Editing a minibinder against a wheat O-methyltransferase domain-containing protein

The starting design is a 65-residue minibinder with three strands and a helix, its strands lying against the target, an O-methyltransferase domain-containing protein from Triticum.

Target sequence, possibly a single domain: MLAWSPIAASLWRPSSGITATSLRAWTSLVDTGGAHGATAEAIAKALPHINCTVLDLPHAIAGAPAISNVQFVAGDLFEYVPPADVVLLKWVLCLWQDEDAVKVLRRCKEAIISRGAKGKVIIVEVVIDSSMSRDGVLLRETQVLFDVQMMHVDGGERDEKQWREIFLEAGFSDYKITPMLGFRSIIEVYP

Starting design: GLSAEAAVEPDPNGRYEVLMVIVDDDDDDDDDDAYLSVAEIDPDADDPDAEAAAVVDEALEFVGQ

Binder Glu9, Asp11, Glu17 and Glu40 form salt bridges in a basic patch made by target Lys90 and Arg184, while binder Val21, Leu36 and Val38 cover mostly nonpolar surface. All structures, and the effects of all edits, are computed rather than measured. Each design edits the reference, the best binder so far.

Problem: Going by the prediction, would I regret ordering Val21Lys, Asp32Pro, Ser37Ala and Asp44Arg?

Solution: Probably; predicted binding gets far worse, and no reliable pose emerges. Binder Val21 rests against target Ile43, Ala46 and Leu47, where lysine's charge is likely unwelcome. The other positions make little contact, though any could contribute.

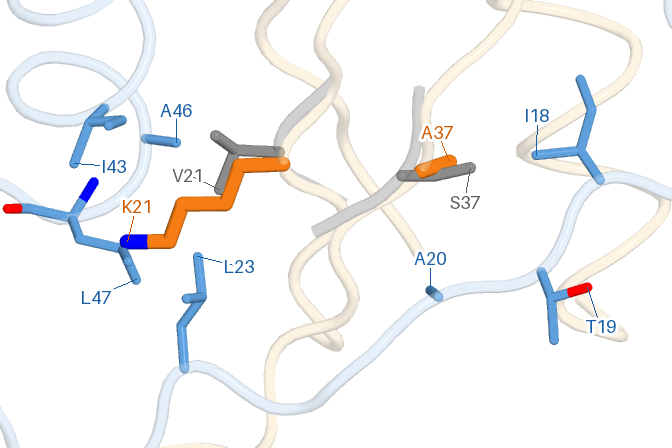
Val21Lys and Ser37Ala overlaid on the earlier pose near target Ile18, Ile43 and Leu47, with old side chains gray, new ones orange and target residues blue. Each close-up shows one of several predicted models, with close polar atoms joined by dashes; some don't hold up in repeat predictions, and the text doesn't count them.

Problem: Are Pro12Phe, Arg15Gln and Val21Trp predicted to strengthen or weaken binding?

Solution: Predicted to weaken it greatly, leaving the binder's placement uncertain. Removing binder Arg15 should ease repulsion from target Arg184. However, large rings may not fit where Pro12 meets target Trp91 or where Val21 fills its nonpolar site.

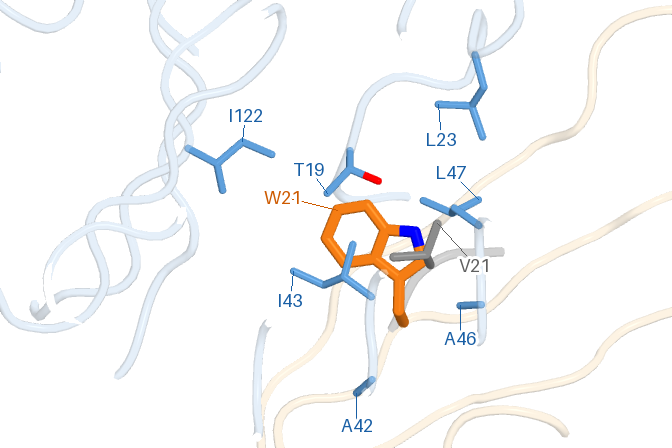
Val21Trp beside target Ile43, Ala46 and Leu47.

Problem: Do Glu5Lys, Glu17Lys and Val38Ala reduce predicted binding?

Solution: Yes, sharply, and no dependable pose remains. Binder Glu5 lies against target Lys45, and Glu17 pairs with target Lys90 and Arg184, so both new lysines probably face repulsion. Alanine also offers less than Val38 to target Val124 and Met180.

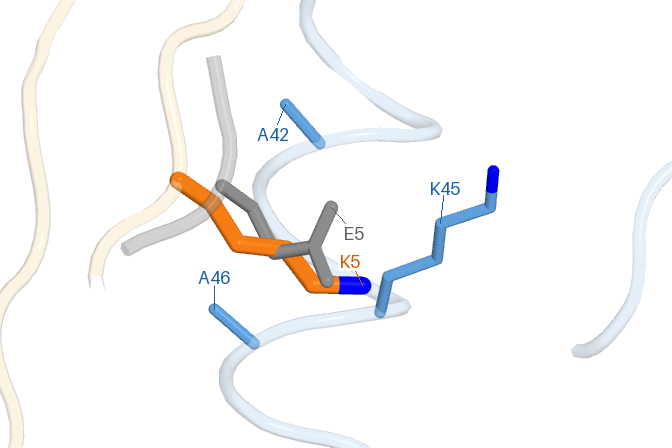
Glu5Lys overlaid on the earlier pose beside target Ala42, Lys45 and Ala46.

Problem: The Asp32Gln, Leu36Glu, Glu40Thr design and the reference are predicted to bind about equally. True or false?

Solution: False; the design is predicted to bind far worse, without a settled pose. Binder Leu36 covers target Ile122 and Ile186, a likely poor home for a carboxylate. Thr40 also cannot keep the salt bridge to target Arg184.

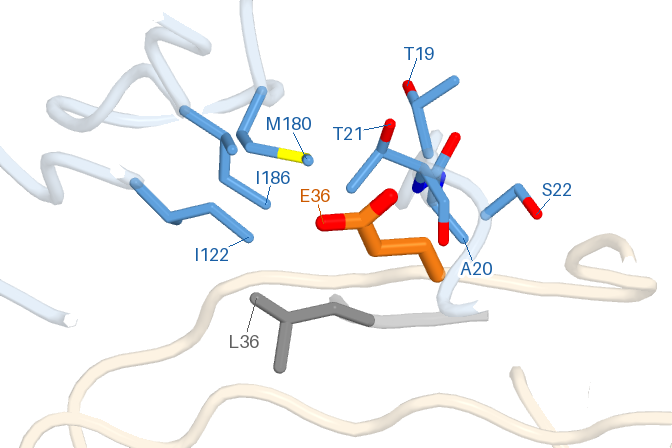
Leu36Glu overlaid on the earlier pose near target Ile122 and Ile186.

Problem: Is a design with Glu5Val, Glu9Trp, Leu36Tyr and Val38Leu an order I'd regret?

Solution: Probably; predicted binding falls steeply, with no trustworthy pose. Tryptophan cannot reproduce binder Glu9's salt bridge to target Lys90 and may disrupt its hydrogen bond to target Thr39. The larger residues at binder positions 36 and 38 may also crowd their nonpolar sites.

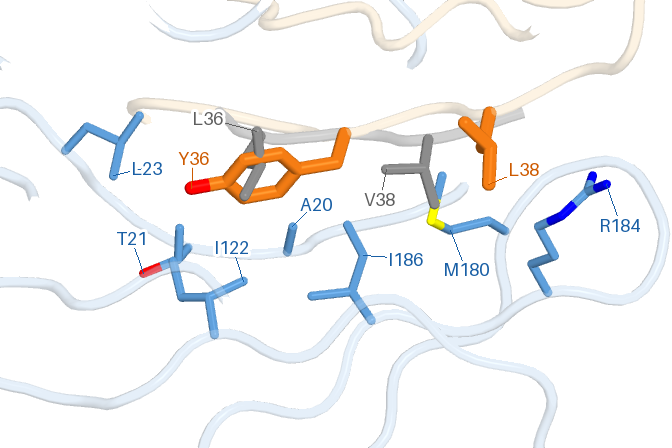
Leu36Tyr and Val38Leu near target Ile122, Met180 and Ile186.

Problem: Should Ala7Arg, Glu58Ala and Phe62Ser strengthen or weaken predicted binding?

Solution: They are predicted to weaken it. Binder Ala7 touches target Ala38, whereas Arg7 pairs with target Glu41 but approaches the like-charged Lys45. Ala58 and Ser62 add almost no contact. The binder shifts, and its Glu9 loses both polar links to target Thr39 and Lys90, which may outweigh the new salt bridge.

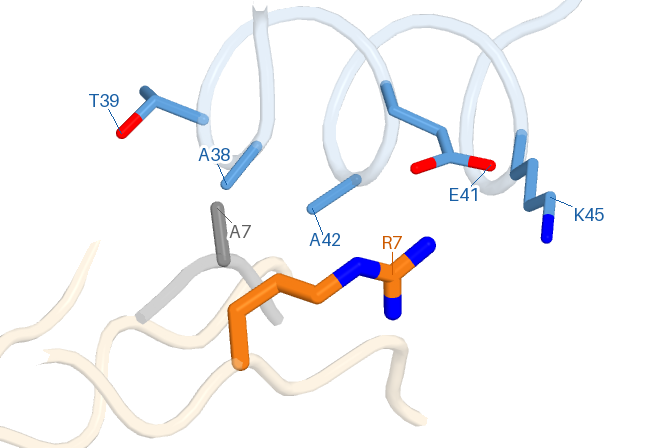
Ala7Arg among target Ala38, Glu41 and Lys45.

Problem: Is binding expected to fall with Ala7Gln, Glu58His and Phe62Leu?

Solution: Yes, predicted binding falls. Binder Gln7 keeps target Ala38 and adds Ala42, Leu62 reaches target Pro14 and Ile18, and His58 grazes target Leu181. Meanwhile, binder Glu17 stops packing against target Trp91, and binder Ala34 leaves target Leu23. These mixed changes offer no clear explanation.

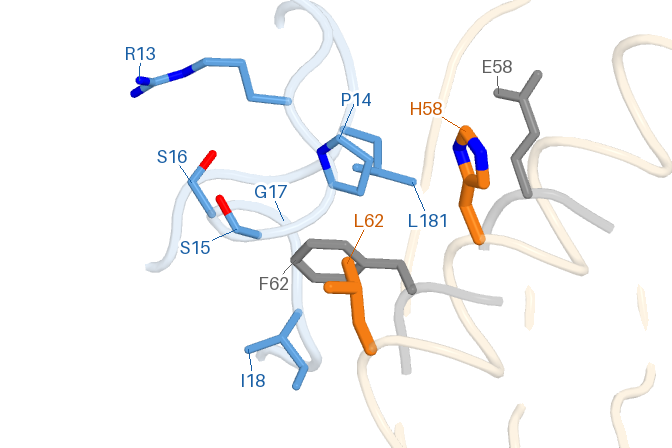
Phe62Leu and Glu58His near target Pro14, Ile18 and Leu181.

Problem: Pro10Arg, Asp32Gly and Ala52Gly leave predicted binding about the same. True or false?

Solution: False; predicted binding is better, and this design becomes the reference. The edited sites explain little: binder Arg10 only brushes target Trp91, and neither glycine makes steady contact. The gain may be indirect, as binder Glu9, Asp11 and Pro12 newly pack against target Trp91, Arg184 and Leu95, respectively, although binder Glu17 loses its bridge to target Lys90.

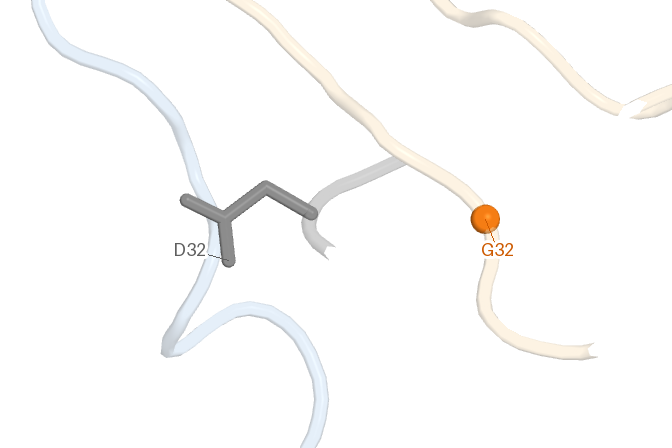
Asp32Gly with the old binder overlaid on the new pose and no target residue near enough to draw.

Problem: On predicted binding, would I regret Glu5Ile, Ala39Gly, Glu40Pro and Glu51His?

Solution: Probably; predicted binding gets much worse, and the pose is unresolved. In the new reference, binder Glu40 shares a backbone hydrogen bond with target Leu181. Proline lacks the amide hydrogen such pairing can need, and an adjacent glycine may loosen the strand. Ile5 also removes an acid beside target Lys45.

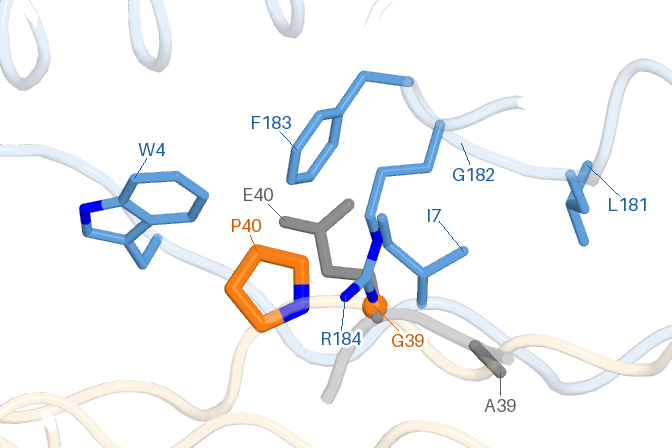
Glu40Pro and Ala39Gly beside target Leu181, Gly182 and Phe183.

Problem: Is the Asp11Gln, Asp30Asn, Asp31Phe design predicted to bind more strongly or more weakly?

Solution: More weakly, by prediction. Binder Gln11 hydrogen-bonds to target Trp91 but gives up Asp11's salt bridge to target Arg184. Binder Glu9 and Pro12 also lose their recently gained packing. Positions 30 and 31 make little contact before or after, so the lost charge at 11 is a plausible cause, despite salt bridges gained elsewhere.

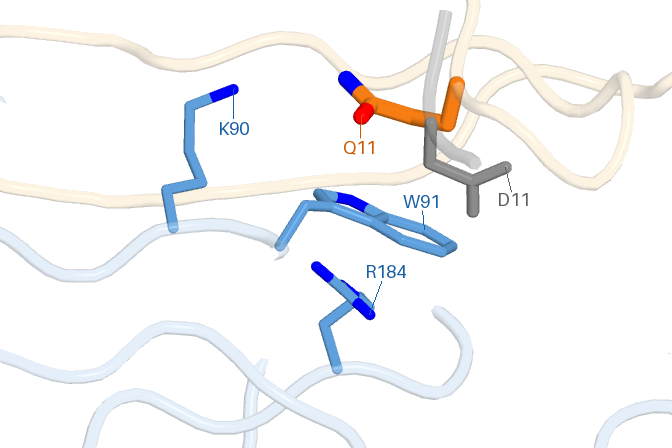
Asp11Gln near target Lys90, Trp91 and Arg184.

Problem: Do Asp11Tyr, Leu19Asn and Ser37Val lower predicted binding?

Solution: Yes, greatly, and no convincing pose is found. Tyrosine again removes the charge facing target Arg184. Asparagine makes polar a binder site that leans on target Thr39 and Lys90, and valine lacks the hydroxyl that links binder Ser37 to target Ser16's backbone. Each could matter.

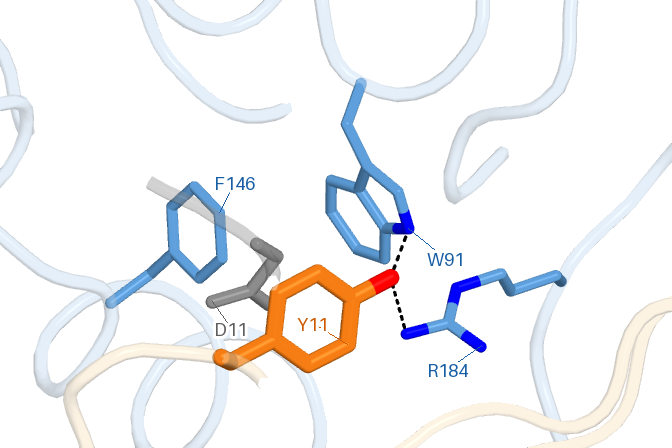
Asp11Tyr near target Trp91, Phe146 and Arg184.

Problem: With Glu9Leu, Leu36Trp, Ser37Ile and Ile41Gln, predicted binding roughly matches the reference. True or false?

Solution: False; predicted binding is far worse, with no reliable placement. The side-chain polar links of binder Glu9 and Ser37 cannot survive these edits. Tryptophan may also be too large where binder Leu36 nestles against target Ile18 and Ile122, echoing the design with tyrosine there.

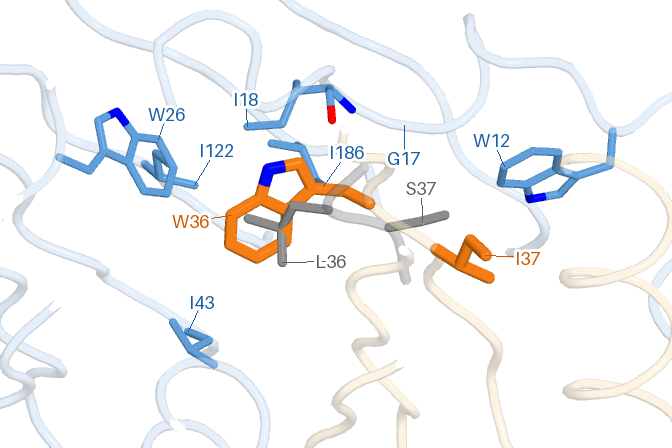
Leu36Trp and Ser37Ile overlaid on the earlier pose near target Trp12, Ile18 and Ile122.

Problem: Would the prediction make me regret ordering Asn13Tyr, Glu40Pro, Ala59Glu and Phe62Leu?

Solution: Probably; predicted binding drops a long way, and the binder shifts. Binder Tyr13 extends its contact from target Phe146 to Gln149 and Met150. But Pro40 loses the backbone bond to target Leu181, and binder positions 59 and 62 both let go of target Trp12. These lost anchors likely outweigh the added surface.

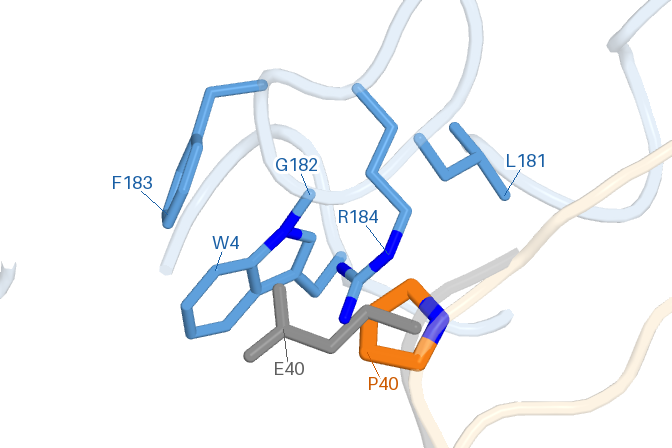
Glu40Pro beside target Leu181, Gly182 and Phe183.

Problem: Are Glu40Ala, Val55Ile and Phe62Glu expected to strengthen or weaken binding?

Solution: They are predicted to strengthen it, making this the reference. Binder Ala40 keeps the backbone bond to target Leu181 and still touches Phe183, suggesting that the acid is dispensable. Binder positions 55 and 62 lose their packing on target Trp4 and Trp12, respectively, so the contacts do not explain the gain.

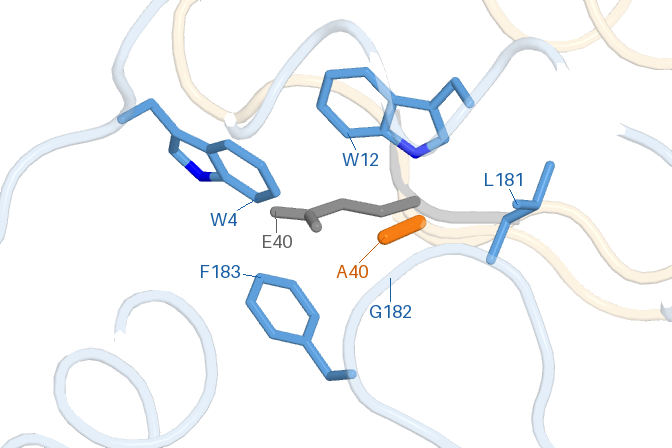
Glu40Ala beside target Leu181 and Phe183.

Problem: Do Arg10Ala, Asp33Leu, Ala34Val and Val63Leu reduce predicted binding?

Solution: No, predicted binding increases, and these edits are kept. Binder Ala34 only skims the target, whereas Val34 pairs backbones with target Ala20 and packs against Thr21, Arg24 and Leu47. Binder Leu33 gains a backbone hydrogen bond to target Arg24, and Leu63 and the unedited Tyr35 reach target Trp12 and Pro14. Position 10's contact stays marginal. Closer strand pairing and added nonpolar contact probably help, though no edit is isolated.

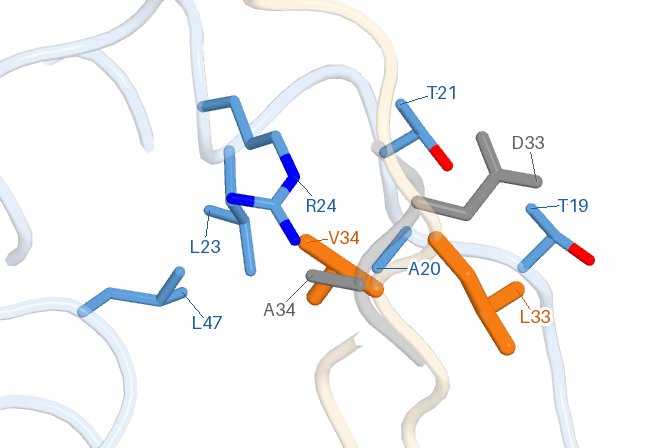
Ala34Val and Asp33Leu near target Ala20, Thr21, Arg24 and Leu47.

That design is the best overall, with a confidently modelled interface and far better predicted binding than the start. It carries Pro10Ala, Asp32Gly, Asp33Leu, Ala34Val, Glu40Ala, Ala52Gly, Val55Ile, Phe62Glu and Val63Leu.

Final design: GLSAEAAVEADPNGRYEVLMVIVDDDDDDDDGLVYLSVAAIDPDADDPDAEGAAIVDEALEELGQ

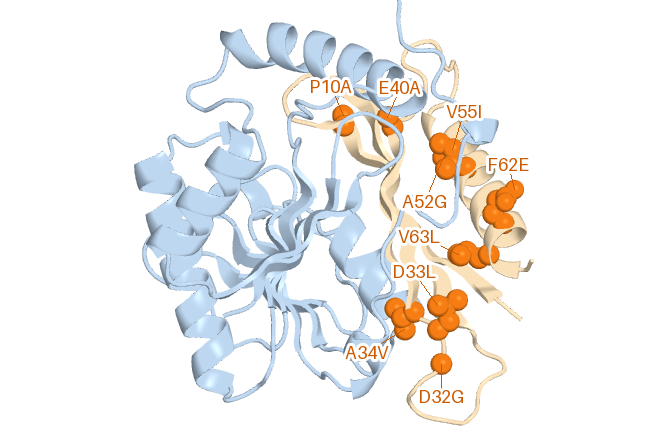
The final complex, with the target pale blue, the binder pale orange and side chains that differ from the start as orange spheres.

Because edits always come in groups, the lessons for single positions are inferences. The predictions favor acids at binder positions 9, 11 and 17, facing target Lys90 and Arg184 beside Trp91, and glutamate at 5 near target Lys45. They favor moderately sized aliphatic residues at binder positions 19, 21, 34, 36 and 38, and alanine at 7. Binder residues 34, 36 and 40 should stay free to pair backbones with target Ala20, Ile18 and Leu181, while binder Tyr35, Ser37, Ala59 and Leu63 gather around target Trp12.

The predictions disfavor neutralizing or reversing those acids, putting charges or large rings at binder positions 21 and 36, removing the hydroxyl at 37, and placing proline at 40.